# Reading the interface between a nanobody and a NIPSNAP protein

The target is a bacterial NIPSNAP domain-containing protein. Its site combines a helical surface bearing hydrophobic side chains with a neighbouring strand whose backbone is open to hydrogen bonding.

Target sequence: MIFEMRIYTIKIGQLNNYINHFETIGMPIISKYATLVGYWHTEIGELNQVIHIWSYHDLNERSQKRIELYKDSEWLTEFIPEAMNMLEKQESKILSAANFSPIK

Starting nanobody (VHH): DVQLVESGGGLVQPGGSLRLSCAASGFTFGKRIMGWFRQAPGKEREFIGAILVELGVIFYAVSVKGRFTISRDNSKNTLYLQMNSLRPEDTAVYYCAALAEDPGGSTAYLYWGQGTLVTVSS

In silico complex, binder last:
Amino acid sequence: MIFEMRIYTIKIGQLNNYINHFETIGMPIISKYATLVGYWHTEIGELNQVIHIWSYHDLNERSQKRIELYKDSEWLTEFIPEAMNMLEKQESKILSAANFSPIK
Amino acid sequence: DVQLVESGGGLVQPGGSLRLSCAASGFTFGKRIMGWFRQAPGKEREFIGAILVELGVIFYAVSVKGRFTISRDNSKNTLYLQMNSLRPEDTAVYYCAALAEDPGGSTAYLYWGQGTLVTVSS
Repeated sequence: MIFEMRIYTIKIGQLNNYINHFETIGMPIISKYATLVGYWHTEIGELNQVIHIWSYHDLNERSQKRIELYKDSEWLTEFIPEAMNMLEKQESKILSAANFSPIK
Repeated sequence: DVQLVESGGGLVQPGGSLRLSCAASGFTFGKRIMGWFRQAPGKEREFIGAILVELGVIFYAVSVKGRFTISRDNSKNTLYLQMNSLRPEDTAVYYCAALAEDPGGSTAYLYWGQGTLVTVSS
């Protein structure tokens, strides 16, 4: 099992709008293609960020599922436009769990 | 150093046409979204349409569907917006946007051009 950690920096003043948009529109769509491990926003430190982790069986599954996601018409027409308008930056890392991790 | 440079704005009469260009440089070609937004005075920035470069999928806001067409020239790294049947409510500053990676990096940023003014008036 592999994990993808995504860190998005959101335009100042838009963090709650982004999270609401993801909760109401984004999450119902993306959950057909990916498994959420956790979704957080920063409280202290580098503000206006959401941090979220997804799991996949392997990189081939991730690649297939992301292609399917970006062919989903609701994702493209209902989620992406507002999400793009609120984003400043995206970071992503592919992770492997250490043997002692409670999630592996 | 990612750069997006819009051109082609100007004054046009209602019912007229314009073609906007967005020349892009300084980012790795690949999985990215490029698109057009506009902002009229006193309004929030409005999505117009976008292309998923890798997949060639194009989609539009309802307000412009059937009147505006997005195309690209990969050899010139340029995105186009063909605007037909223009109306006074299309008057706005038009922005090109791209989610693009630094060369050799794993971080993607949403970049915006400086904008080009389109005025639709008789």

All structures and outcomes here are computed rather than measured, so real binding may differ. Residues are numbered sequentially along each chain, without an antibody numbering scheme.

In the starting model, the binder's CDR1, CDR2 and framework cover the target's helical surface from Tyr70 to Asn85, while CDR3 runs beside the strand. A change is carried forward only where stated.

## The hydrophobic surface and the adjoining strand

Trial 1. The binder's Leu110, in CDR3, rests against target Met84, Leu87 and Glu88 and shares a backbone hydrogen bond with Glu88. What does L110Y do?

Prediction: The variant ranks far lower than the starting design and cannot be placed reliably on the target. Tyrosine's rigid, hydroxyl-tipped ring may be too bulky for this junction of helix and strand.

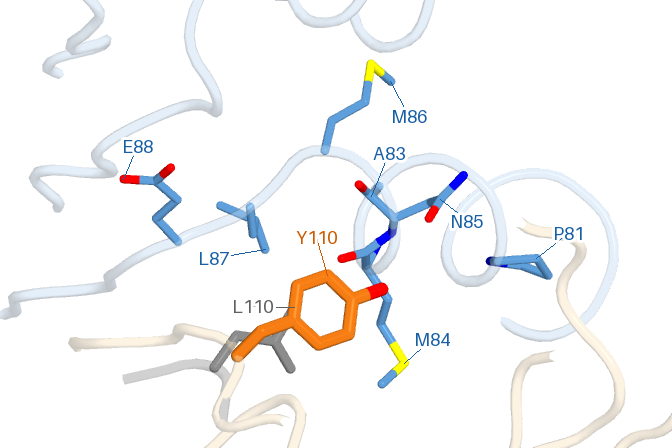
L110Y laid onto the earlier design's pose, with the old side chain gray, the new one orange, and target Pro81 and Ala83 through Glu88 blue. Only one of the repeated predictions is pictured each time, with dashes for its possible hydrogen bonds; some don't hold up in repeat predictions, and the text doesn't count them.

Trial 2. In the binder's CDR2, Phe59 touches target Leu76. How does F59L fare?

Prediction: It ranks lower, and its position on the target becomes uncertain. Leucine is still hydrophobic, so the loss suggests that the ring's reach or flat face matters.

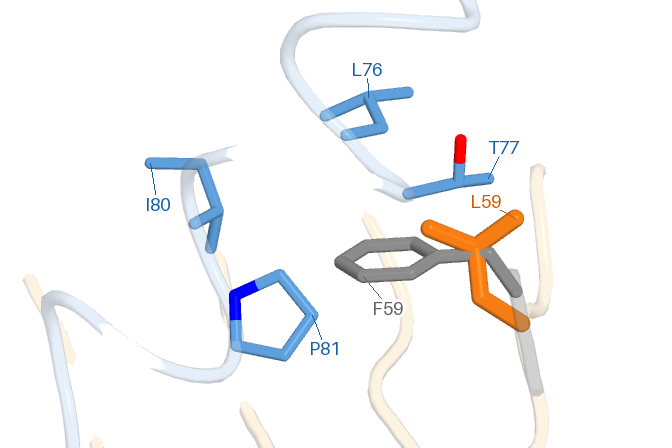
F59L beside target Leu76, Thr77, Ile80 and Pro81.

Trial 3. Binder Phe59 meets target Leu76, while binder Tyr109 lies against target Lys89. What follows from F59S with Y109W?

Prediction: Predicted binding is reduced, with no dependable arrangement to inspect. Serine plausibly gives up hydrophobic contact, but either change could be responsible.

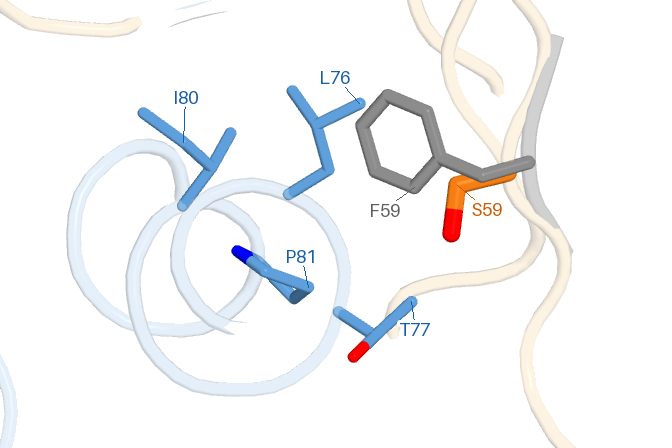
F59S overlaid on the earlier design's pose, with target Leu76, Thr77, Ile80 and Pro81.

Trial 4. What happens when F59I alone replaces the binder ring that touches target Leu76?

Prediction: The design ranks lower, and no trustworthy complex emerges. Neither isoleucine nor leucine stands in for phenylalanine, which strengthens the inference that this position needs a large or aromatic side chain.

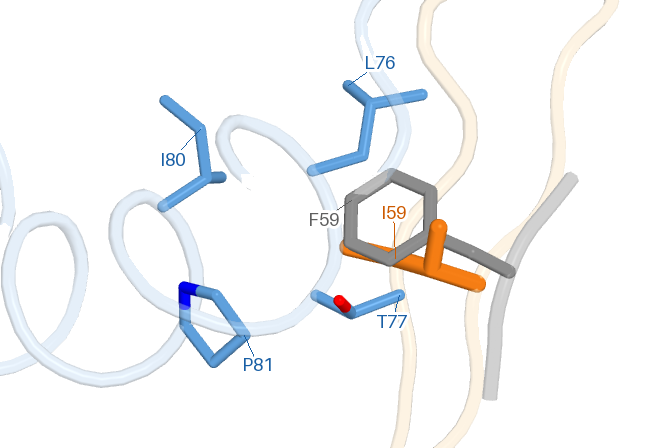
F59I near target Leu76, Thr77, Ile80 and Pro81.

Trial 5. Binder Leu52, in CDR2, contacts target Tyr70 and Leu76, and binder Thr107, in CDR3, contacts target Lys89 and Glu91. How do L52Y and T107I fare together?

Prediction: The pair reduces predicted binding and leaves the binder's placement unresolved. Both changes add bulk at existing contacts, so crowding is possible at either, but their effects cannot be separated.

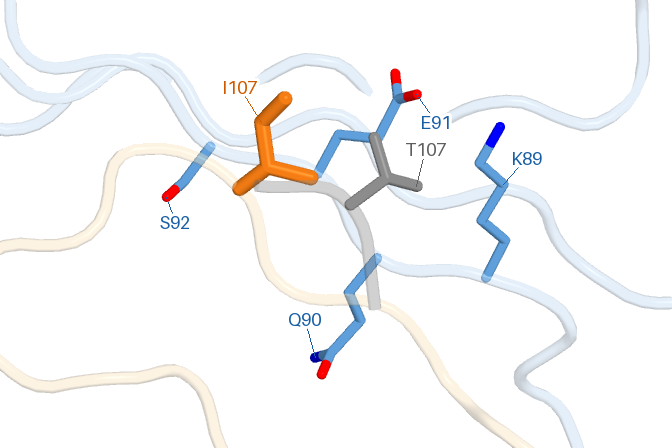
T107I alongside target Lys89, Gln90, Glu91 and Ser92.

Trial 6. The binder's Ile33, in CDR1, sits against target Met84. What is the effect of I33L?

Prediction: The ranking is about the same. Leu33 still meets Met84; elsewhere, binder Phe59 gains target Ile80 while binder Leu52 loses target Leu76. The branching of this hydrophobic side chain seems to matter little.

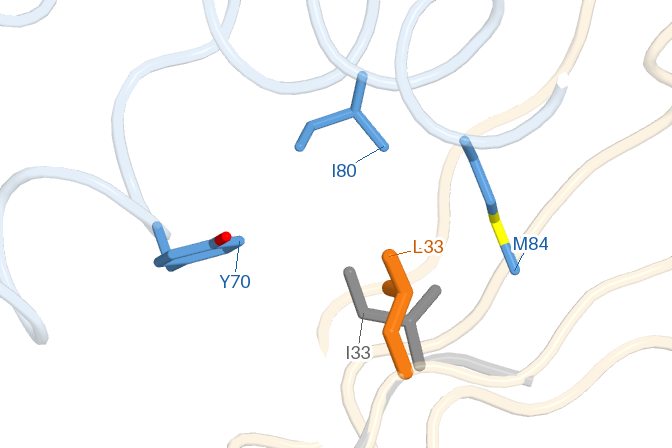
I33L with target Tyr70, Ile80 and Met84.

Trial 7. Binder Thr107 lies against Lys89 and Glu91 on the target's strand. What does T107L do by itself?

Prediction: Predicted binding is sharply reduced, and the modelled complex is too uncertain to read contacts from. Threonine is compact and branches at its beta carbon, a shape that favors an extended backbone. The longer leucine may fit poorly beside the strand.

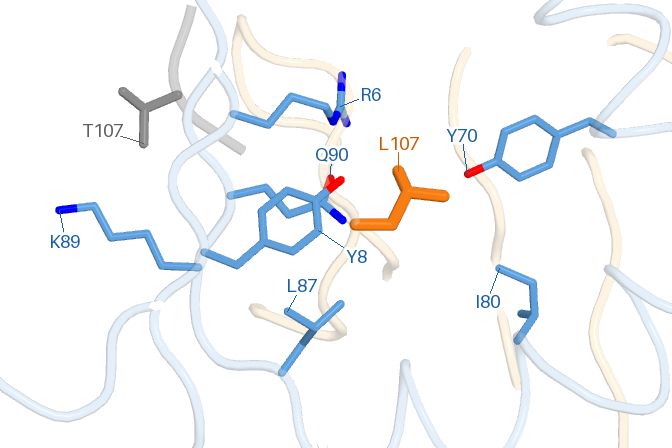
T107L superimposed on the earlier design's pose, with target Arg6, Tyr8, Tyr70, Ile80, Leu87, Lys89 and Gln90.

## The CDR2 rim, the helix–strand junction and nearby loops

Trial 8. Val57, in the binder's CDR2, only grazes target Leu76. How does V57I compare?

Prediction: It ranks far higher and becomes the best design so far. Ile57 brushes target Tyr70, Lys71 and Leu76, and binder Phe59 now reaches target Ile80. The extra carbon may help CDR2 settle onto the helical surface, although such light contacts only partly explain so large a gain.

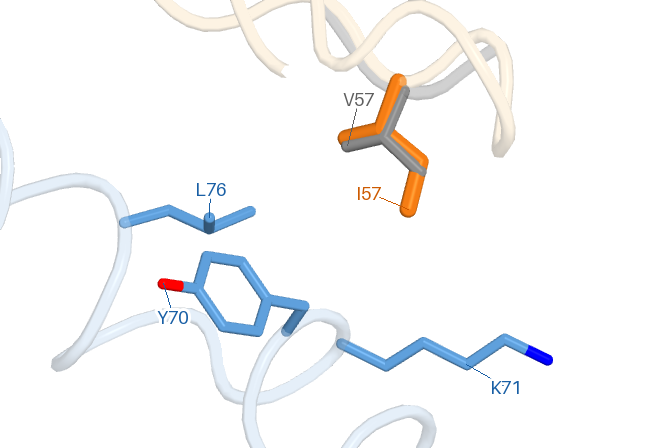
V57I facing target Tyr70, Lys71 and Leu76.

Trial 9. With Ile57 in place, binder Leu110 still contacts target Met84, Leu87 and Glu88. What comes of L110M?

Prediction: Predicted binding is greatly improved, and the change is kept. Met110 touches the same residues and retains the backbone hydrogen bond to Glu88, so no new partner explains the result. Its flexible, unbranched chain probably follows this surface more closely than leucine or tyrosine can.

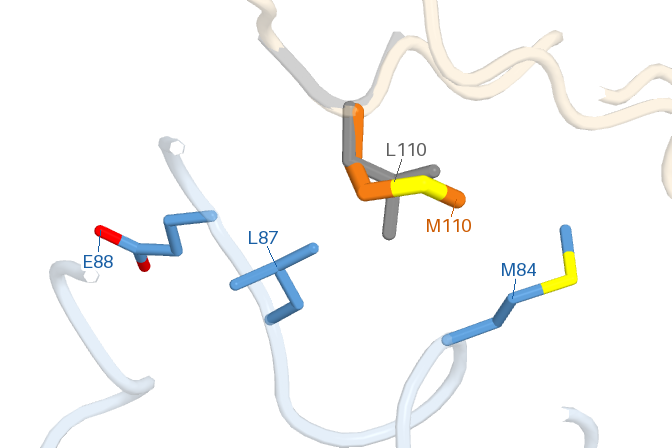
L110M against target Met84, Leu87 and Glu88.

Trial 10. Neither Phe29 in the binder's CDR1 nor Gly104 in its CDR3 touches the target consistently. What do F29S and G104S do together?

Prediction: The variant ranks higher, so both changes join Ile57 and Met110 in the best design so far. Neither serine makes lasting contact, leaving the gain unexplained by the interface. An effect on loop shape is possible, and neither change can be credited alone.

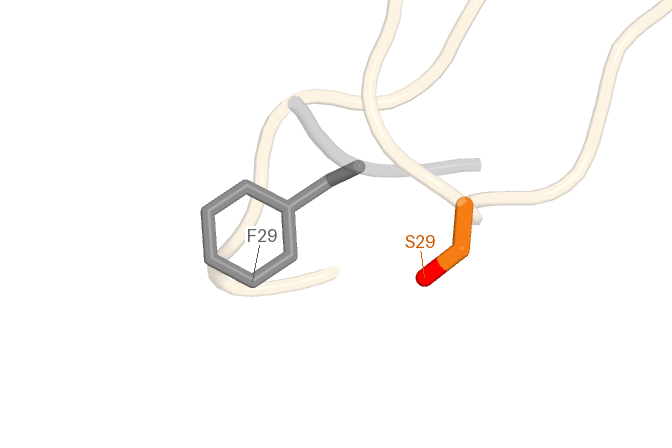
F29S, with no target residue near enough to be drawn.

Trial 11. Binder Met110 nestles among target Met84, Leu87 and Glu88. Where does M110N rank?

Prediction: It ranks lower than the best design so far. Asn110 hydrogen-bonds to the backbone of Met84 and Leu87, and keeps both its contact and its backbone bond with Glu88. The new bonds apparently do not repay the lost hydrophobic packing and the cost of taking an amide out of water.

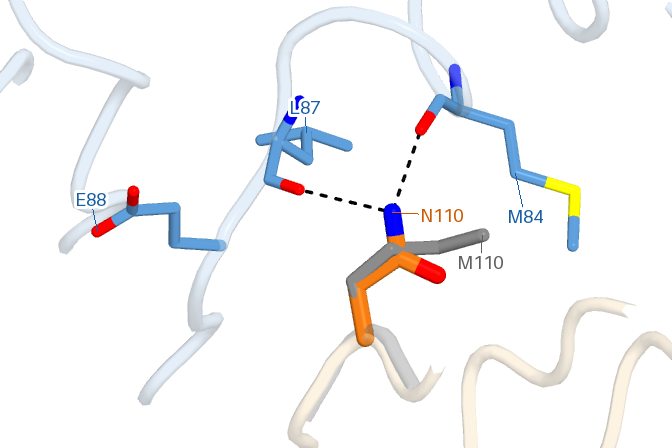
M110N beside target Met84, Leu87 and Glu88.

## The strand edge and the Met84 patch

Trial 12. In the best design so far, Ser106 of CDR3 forms a backbone-to-backbone hydrogen bond with target Ser92. What does S106Q do?

Prediction: Predicted binding is essentially unchanged. Gln106 makes the same bond, and because that bond uses main-chain atoms, the side chain probably has little influence.

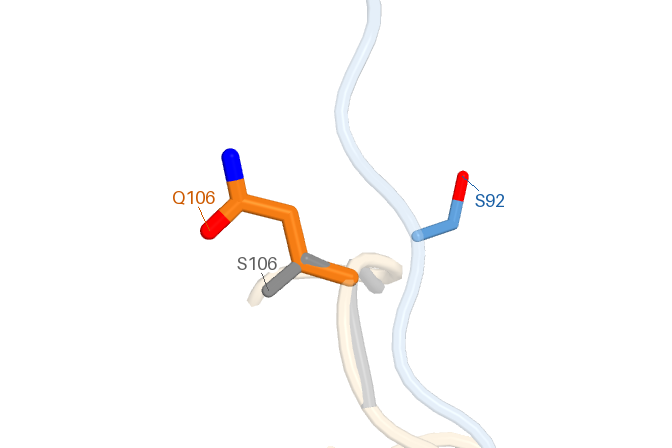
S106Q next to target Ser92.

Trial 13. Binder Ile33 leans on target Met84. What happens when I33F puts a ring there?

Prediction: The two designs rank about level. Phe33 keeps the Met84 contact. Binder Leu99 picks up target Met84 and Leu87, binder Arg45 gains a hydrogen bond to the backbone of target Asn85, and binder Met110 loses Leu87. The interface seems to absorb the ring by redistributing its packing, without net benefit.

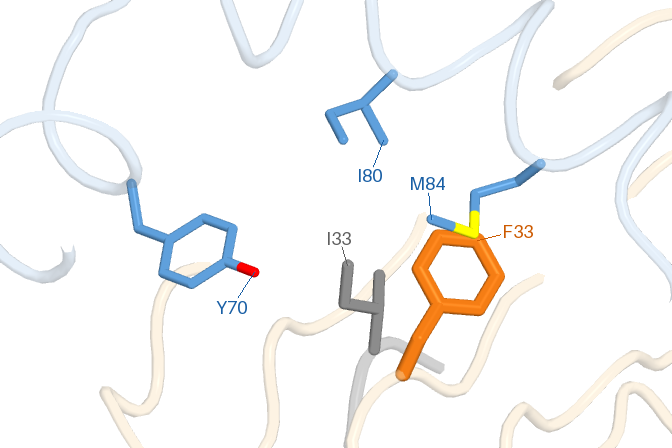
I33F among target Tyr70, Ile80 and Met84.

Trial 14. Binder Thr107 now rests on target Lys89 alone. How does T107V fare?

Prediction: The ranking hardly moves. Val107 touches target Lys89 and Glu91. Valine has threonine's shape without its hydroxyl, so, set beside the leucine result, this suggests that a small, beta-branched shape matters more than polarity.

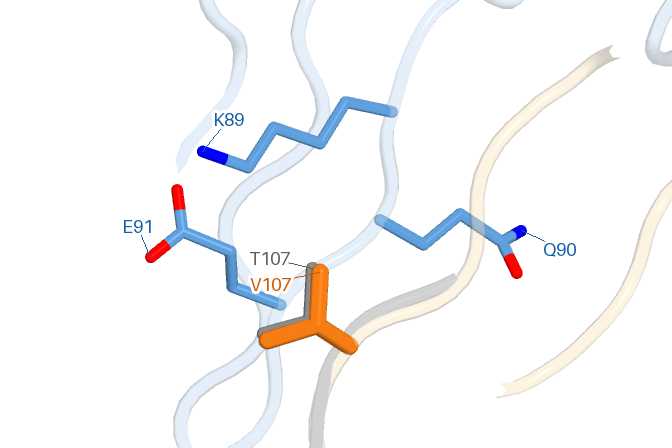
T107V along target Lys89, Gln90 and Glu91.

Trial 15. In CDR3, binder Ala108 pairs its backbone with that of target Gln90, and binder Tyr109 lies on target Lys89. What results from A108W with Y109W?

Prediction: Together they reduce predicted binding. The tryptophans preserve those interactions, but binder Leu52 parts from target Leu76. The added bulk may shift how the nanobody sits, though neither change is tested alone.

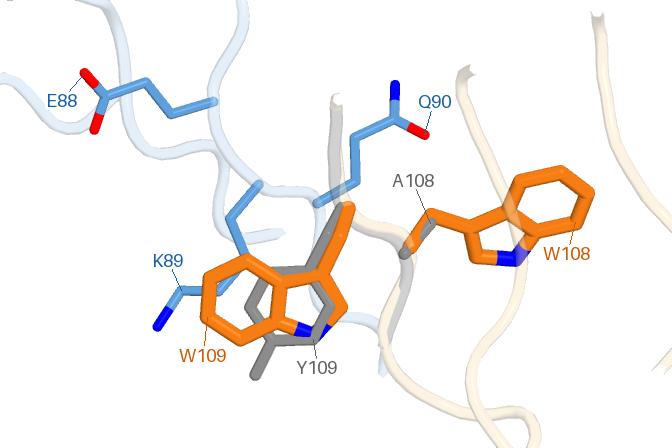
A108W and Y109W with target Glu88, Lys89 and Gln90.

Trial 16. Binder Ile33 is in contact with target Met84. What is the effect of I33N?

Prediction: This variant ranks far lower. Asn33 has no persistent contact with the target. Binder Leu52 and Ile57 lose target Leu76 and Lys71 respectively, and the backbone bond between binder Ser106 and target Ser92 disappears. Since isoleucine, leucine and phenylalanine all serve here, a hydrophobic contact with Met84 probably helps seat the wider interface.

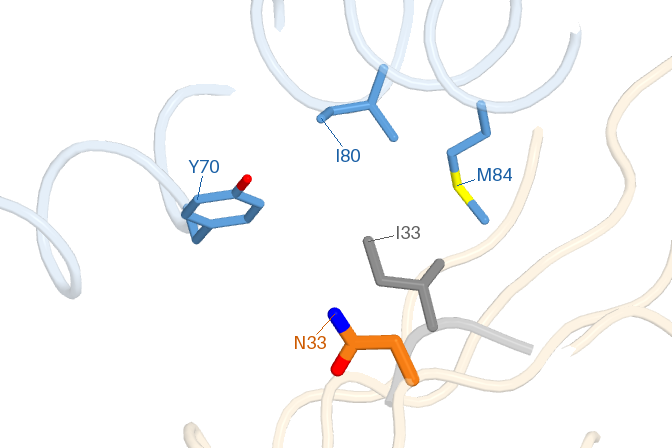
I33N near target Tyr70, Ile80 and Met84.

## The interface as a whole

The best design overall comes from trial 10 and carries F29S, V57I, G104S and L110M. It ranks far higher than the start, and its interface is predicted with confidence.

Final sequence: DVQLVESGGGLVQPGGSLRLSCAASGFTSGKRIMGWFRQAPGKEREFIGAILVELGIIFYAVSVKGRFTISRDNSKNTLYLQMNSLRPEDTAVYYCAALAEDPSGSTAYMYWGQGTLVTVSS

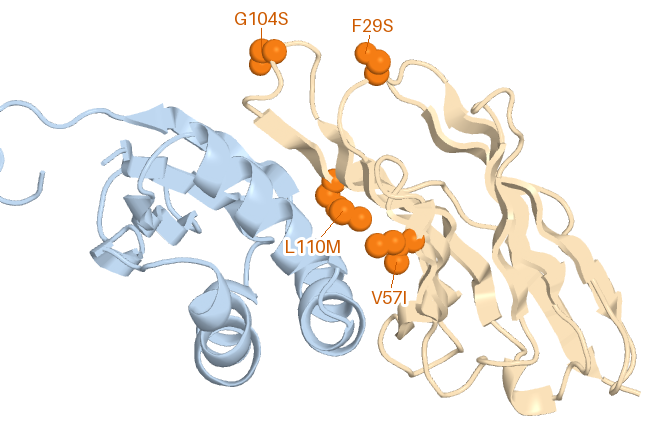
The whole final complex, with the target pale blue, the binder pale orange and the side chains that differ from the start as orange spheres.

On the target's helical surface, the predictions favor hydrophobic cover. In the binder's CDR2, that means isoleucine at 57 beside target Lys71 and phenylalanine at 59 over target Leu76 and Ile80, with Leu52 and Leu55 meeting target Tyr70. Around target Met84, they favor a nonpolar side chain at binder position 33 and a flexible methionine at 110. The binder's framework residues Phe37, Arg45 and Phe47 complete this patch, though no trial varies them.

Along the strand, the favored design pairs the backbone of binder positions 106, 108 and 110 with target Ser92, Gln90 and Glu88. Position 106 accepts serine or glutamine, while 107 suits a compact threonine or valine.

In the binder, the predictions argue against asparagine at 33 or 110, tyrosine at 110, leucine at 107, smaller nonaromatic residues at 59, and tryptophans at 108 and 109 together.